# Design review: a minibinder against RNA-binding protein S4

The starting design is an 89-residue, four-helix minibinder that lays its first helix against RNA-binding protein S4 from Actinomycetota.

Target: MRDIEVGAGGIRLGQLLKLADLVETGGDAKELIADGEVRVNGEVERRRGRQLVRGDVVALGGRRCRVA

Starting design: SREEEERRAAGRVIIRLVNAAGLAPEEAERLYERAARKIRRLRPKDPKRALRQLKRLLRRLRRGEVSPEEAIREMLRILDENGDPNAEQ

Predicted structure:
Amino acid sequence: MRDIEVGAGGIRLGQLLKLADLVETGGDAKELIADGEVRVNGEVERRRGRQLVRGDVVALGGRRCRVA
Amino acid sequence: SREEEERRAAGRVIIRLVNAAGLAPEEAERLYERAARKIRRLRPKDPKRALRQLKRLLRRLRRGEVSPEEAIREMLRILDENGDPNAEQ
């Protein structure tokens, strides 16, 4: 599981997926999140704008990363 | 390009298939990595065919018409069959 460093202001879920290279485009992130394929801390998250904080774990298709 | 768009769409279906297979995290990661490598080798004119086949497979898996193990084997077969012709020798 990789740590993805973010600024003090945190990061939105859709932005994290792109930053971590879990998706290639914002459109892919939007589609996969809306369809319930993304989990945050083990729970399905359907909002692309979900604000993430340090320690949050994001999972997609077997890959995981942690906000650092 | 249209081919890159179709390849990305196939990648999204693979993500959904891996999620639906219900594997342990480490197994899911390995499967995804294997499938992603095969997606990069899809023939330029055949990503659309692979995409249709993968979408059909996903529907069957979600309906319980195939087992997770069968779905994984078929997914990899679809990717291999639509891959670089040199790999078919």

Binder arginines R8, R12, R16 and R62 form salt bridges with an acidic stretch of the target: E24, D28, E31, D35 and E37. Binder I15 rests on target L32 and L60, while binder V18, N19 and Y32 gather around the target's G61–G62 loop. All structures and outcomes here are computed, not measured, and real binding may differ. Each design modifies the incumbent, the best design so far.

## A28Q, E29S and R62Y

Binder A28 and E29, in helix 2, graze the target's glycine loop, and R62, in helix 3, pairs with target E37. Once these replacements are introduced, the predicted interaction weakens sharply. No reliable pose emerges. Crowding at the loop or the missing salt bridge could be responsible.

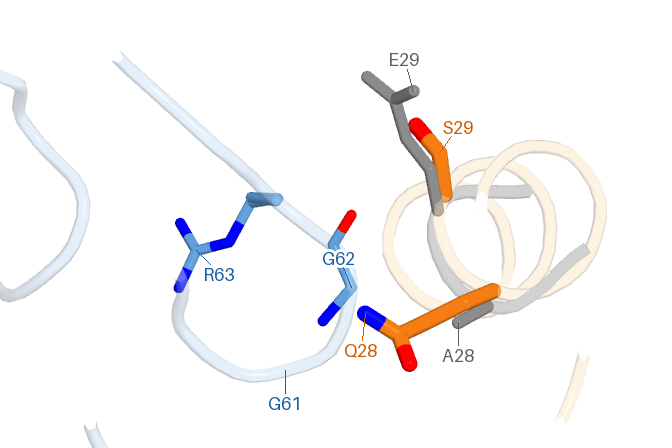
A28Q and E29S, laid onto the earlier pose near target G61, G62 and R63, with old side chains gray, new ones orange and target residues blue. Only one of the repeated predictions is pictured each time, with dashes for its possible hydrogen bonds; the description keeps to bonds found in a majority of the models.

## R16K and A28H

Binder R16, in helix 1, bridges target E31, D35 and E37, while A28 brushes the glycine loop. The variant gives a large loss in predicted affinity and cannot be placed with confidence. Lysine may keep the charge without matching arginine's spread of hydrogen bonds, or histidine may crowd the loop.

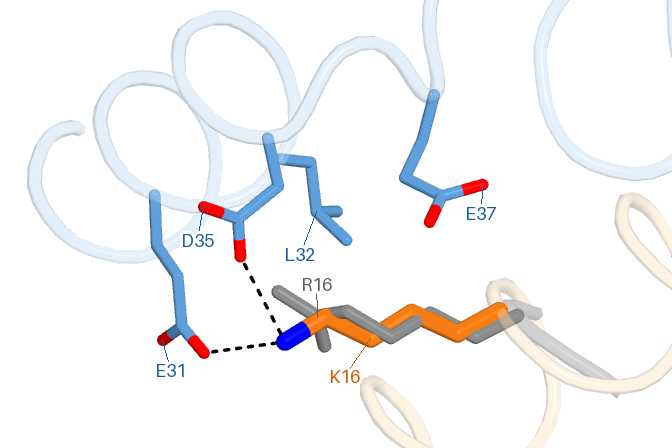
R16K beside target E31, L32, D35 and E37.

## L31V

Binder L31, in helix 2, has no stable target contact. Against the incumbent, L31V wins on predicted affinity and is carried forward. Valine also stays off the target, so contacts do not explain the gain.

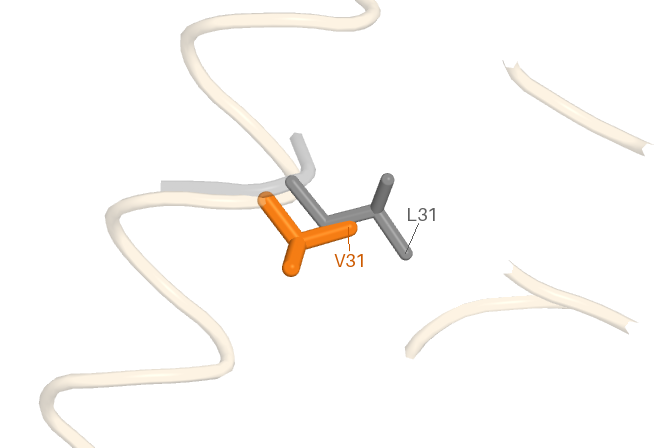
L31V, with no target residue close enough to draw.

## K45S, R59S and P68S

Binder K45 in a loop, R59 in helix 3 and P68 in helix 4 make no lasting target contact. After these replacements, the binder is expected to match the incumbent, which stays. The serines do not engage the target either.

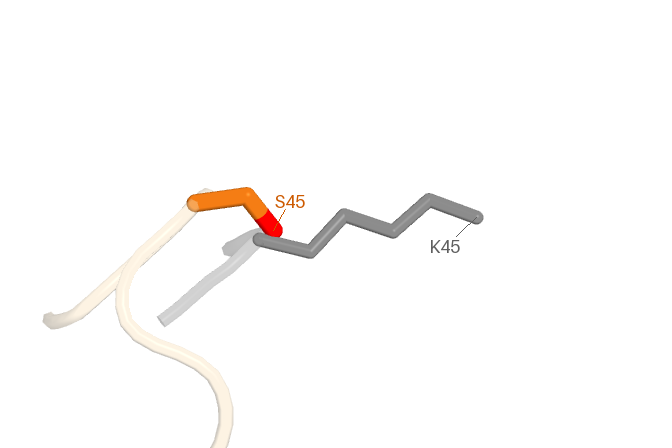
K45S, with no target residue nearby.

## Y32W

Binder Y32, in helix 2, lies against target R63. Between Y32W and the incumbent, the predicted advantage goes to the incumbent. Tryptophan keeps that contact, but binder V18 comes away from target G61, suggesting that the larger ring disturbs nearby packing in this design.

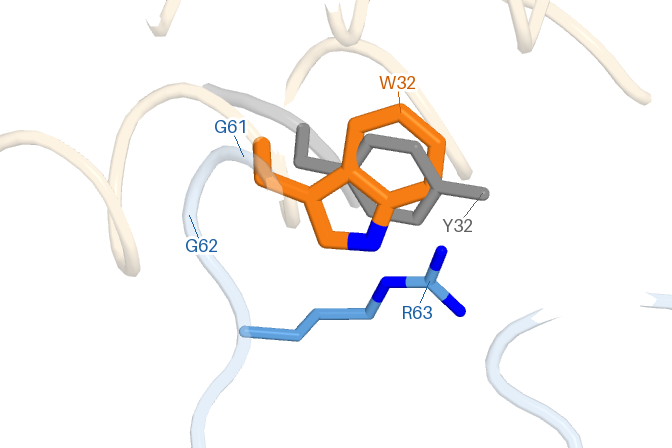
Y32W beside target G61, G62 and R63.

## E4R

Binder E4, early in helix 1, has no consistent target partner. Once E4R is introduced, the modelled interaction strengthens, and this design becomes the incumbent. R4 shows no stable contact here either, but a positive charge plausibly suits the acidic surface around target E24.

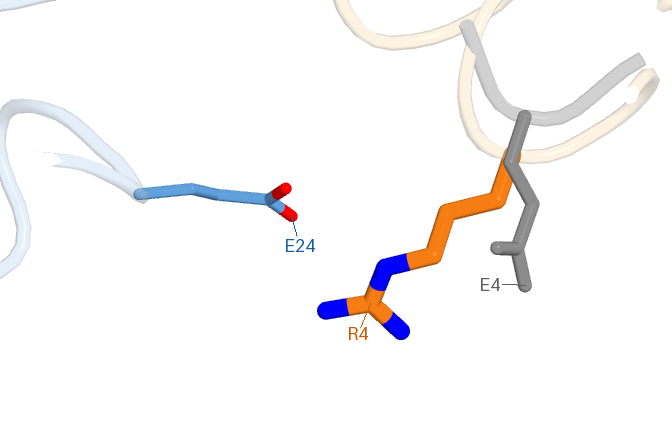
E4R near target E24.

## R43F

Binder R43 sits in a loop, off the interface. R43F brings a loss in predicted affinity and is dropped. Phenylalanine finds no target partner, so the contacts leave the loss unexplained.

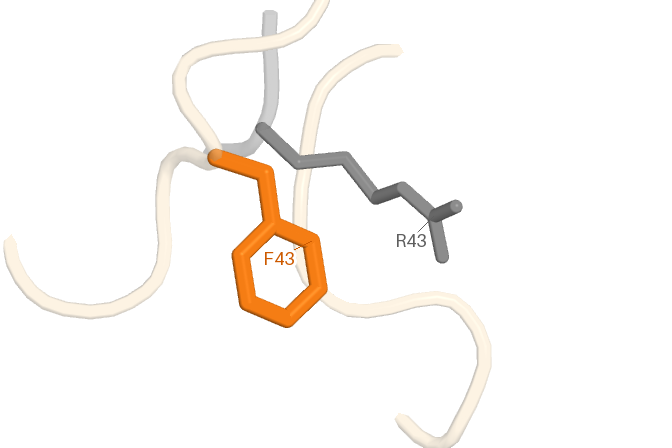
R43F, with no target residue in range.

## R16H and Y32W

Binder R16 pairs with target E31, D35 and E37, and Y32 leans on target R63. Against the incumbent, this variant loses heavily on predicted affinity. Its pose is uncertain. Histidine, shorter and mostly neutral, probably cannot sustain the salt bridges, though tryptophan may contribute to the loss.

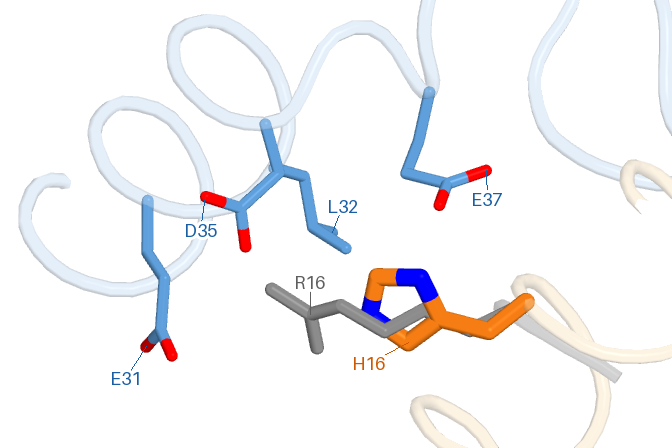
R16H beside target E31, L32, D35 and E37.

## A10V and Y32W

Binder A10, in helix 1, has no stable target contact, while Y32 meets target R63. After both replacements, the binder shows a predicted gain over the incumbent, and both are kept. V10 stays off the target and W32 still meets R63, so contacts do not explain the contrast with Y32W alone. A10V, the inherited R4 or their combination with tryptophan may matter.

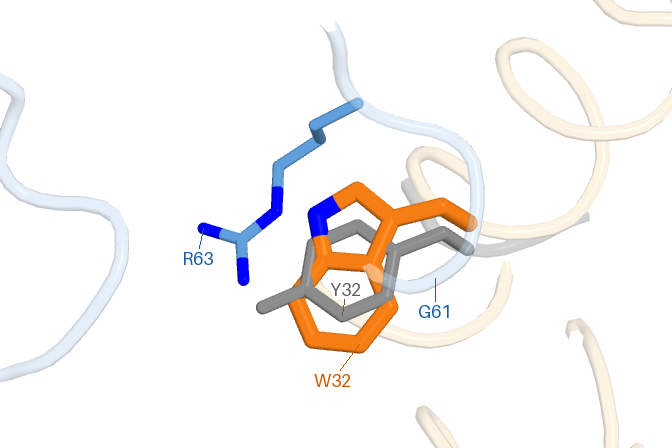
Y32W beside target G61 and R63.

## R16D and V18L

In helix 1, binder R16 bridges the acidic cluster and V18 rests on target G61. The predicted advantage lies with the incumbent by a wide margin. The variant adopts another pose, with D16 grazing target G7 and L18 disengaged. Repulsion between aspartate and the cluster is a likely cause, although leucine's effect is not isolated.

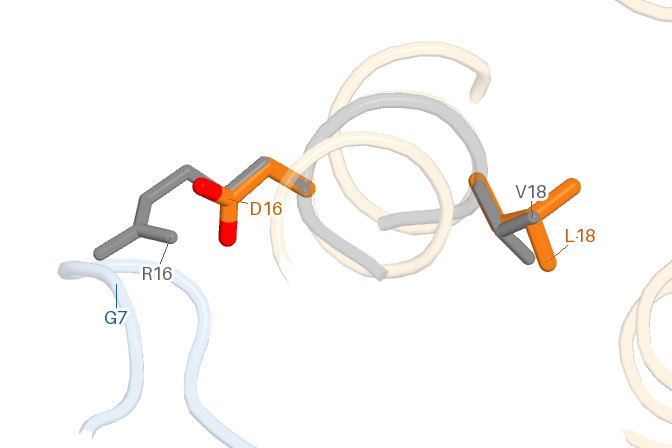
R16D and V18L with target G7, the old binder laid onto the new pose.

## N19Y, E29Q and R62H

Binder N19, in helix 1, hydrogen-bonds to target E37 and to the backbone of E37 and G61. Binder E29 brushes target G62, and R62 pairs with target E37. With these replacements, the predicted interaction weakens greatly. No dependable pose remains. Tyrosine probably cannot reproduce asparagine's compact hydrogen bonding, and histidine may forfeit the salt bridge.

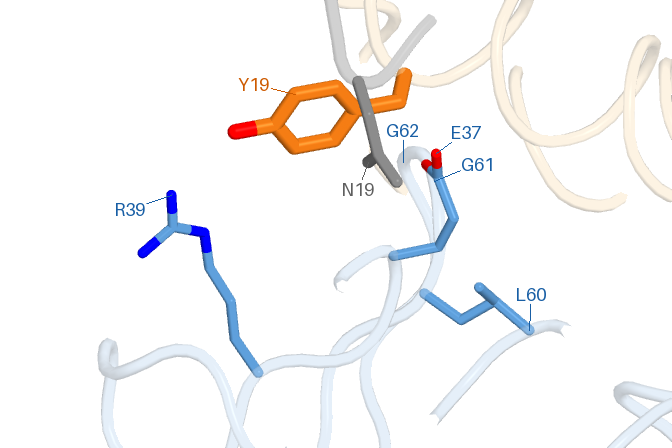
N19Y among target E37, R39, L60, G61 and G62.

## R4Y and V18T

In the current incumbent, binder R4 forms a salt bridge with target E24, and V18 sits on target G61. The variant yields a large loss in computed affinity. Y4 only skims target E24 and T25, and binder R8 loses its E24 salt bridge while gaining contact with T25. T18 keeps its packing and hydrogen-bonds to the G61 backbone, and binder P25 meets target R64. These additions apparently cannot offset the lost charge pairing, though threonine's polarity may also cost something.

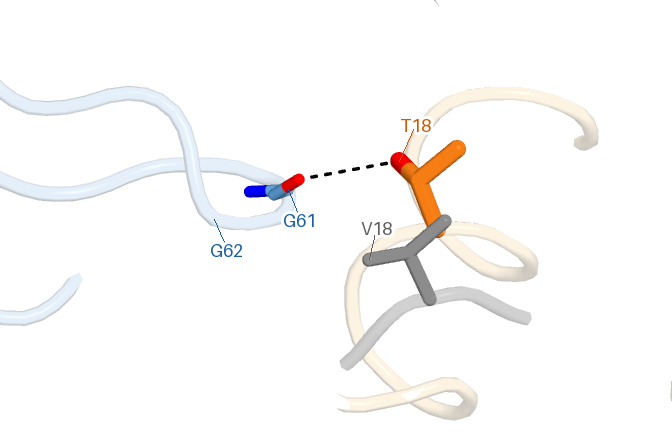
V18T beside target G61 and G62.

## R63A

The binder's own R63, in helix 3, has no lasting target contact. R63A roughly ties on predicted affinity and is not kept. Alanine makes no contact either, suggesting that this arginine is dispensable.

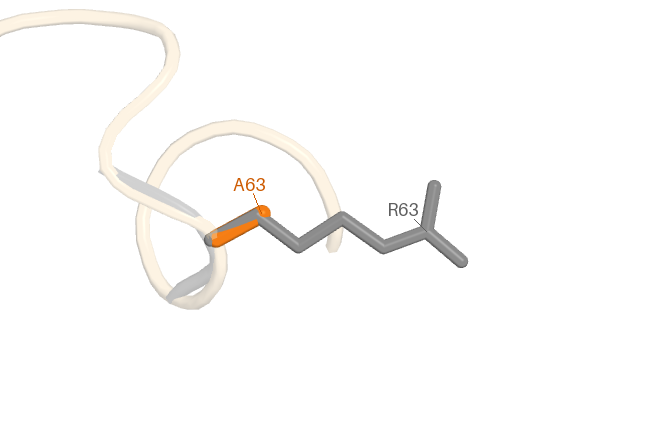
Binder R63A, with no target residue nearby.

## V13A, A21M and R34E

Binder V13 and A21, in helix 1, and R34, in helix 2, lack stable target contacts. After these replacements, the binder shows a predicted gain and becomes the incumbent. The new residues also lack target partners, so the effect may be indirect, and none can be credited alone.

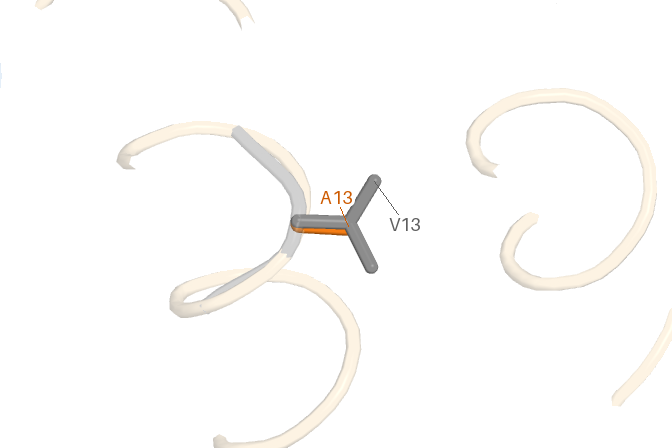
V13A, with no target residue in range.

## V18H

Binder V18 lies against target G61. Between V18H and the incumbent, the prediction strongly favors the incumbent. Histidine still touches G61, and binder A28 now presses on target G62. The larger, more polar ring may fit poorly against the loop's backbone, though no contact is lost.

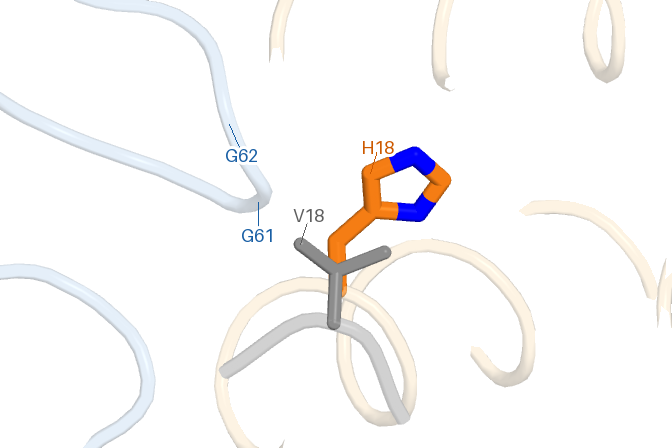
V18H beside target G61 and G62.

## A28V

Binder A28 lightly touches target G62. Once A28V is introduced, the modelled interaction weakens sharply, and the incumbent stands. Valine presses on G62, while binder R12, R16 and N19 add contacts with target E31, L32 and the G62 backbone, respectively. These additions do not explain the loss, but a branched side chain may strain the close fit.

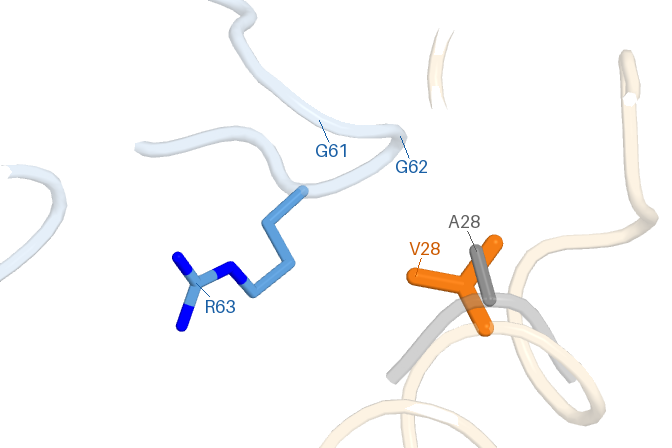
A28V near target G61, G62 and R63, the old binder laid onto the new pose.

## Final design: E4R, A10V, V13A, A21M, L31V, Y32W and R34E

The best design overall: SREREERRAVGRAIIRLVNAMGLAPEEAERVWEEAARKIRRLRPKDPKRALRQLKRLLRRLRRGEVSPEEAIREMLRILDENGDPNAEQ

It has a confidently modelled interface and is predicted to bind far better than the start.

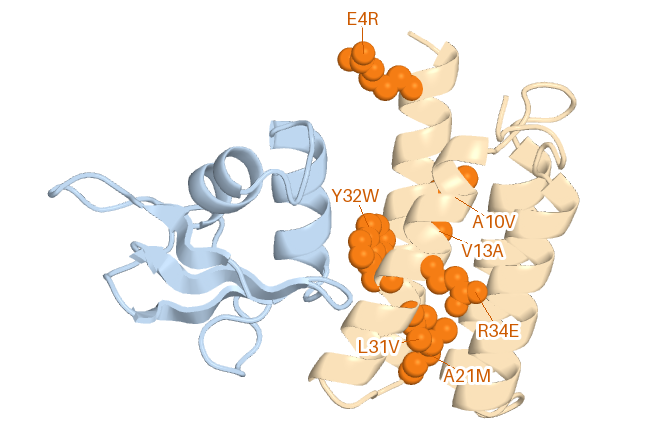
The final complex, target pale blue and binder pale orange, with side chains that differ from the start as orange spheres.

## What this target wants

The predictions favor arginines facing the target's acidic stretch: binder R4 and R8 at E24, R8 and R12 at D28, R12 and R16 at E31, R16 at D35, and R16 and R62 at E37. Every design replacing R16 fares far worse, even with lysine, although each carries another replacement.

The favored design also keeps hydrophobic I15 on target L32 and L60, a position never varied, and the small amide of N19 against target E37 and G61. An aromatic at binder position 32 covers target R63, with tryptophan's value depending on context.

Beside the glycine loop, the predictions favor compact, nonpolar V18 and A28 on the binder. Positions outside the interface are worth exploring, since they can shift predicted affinity either way. The changes to avoid are added bulk at binder positions 18 and 28 and loss of positive charge opposite the target's acids, even when new contacts appear.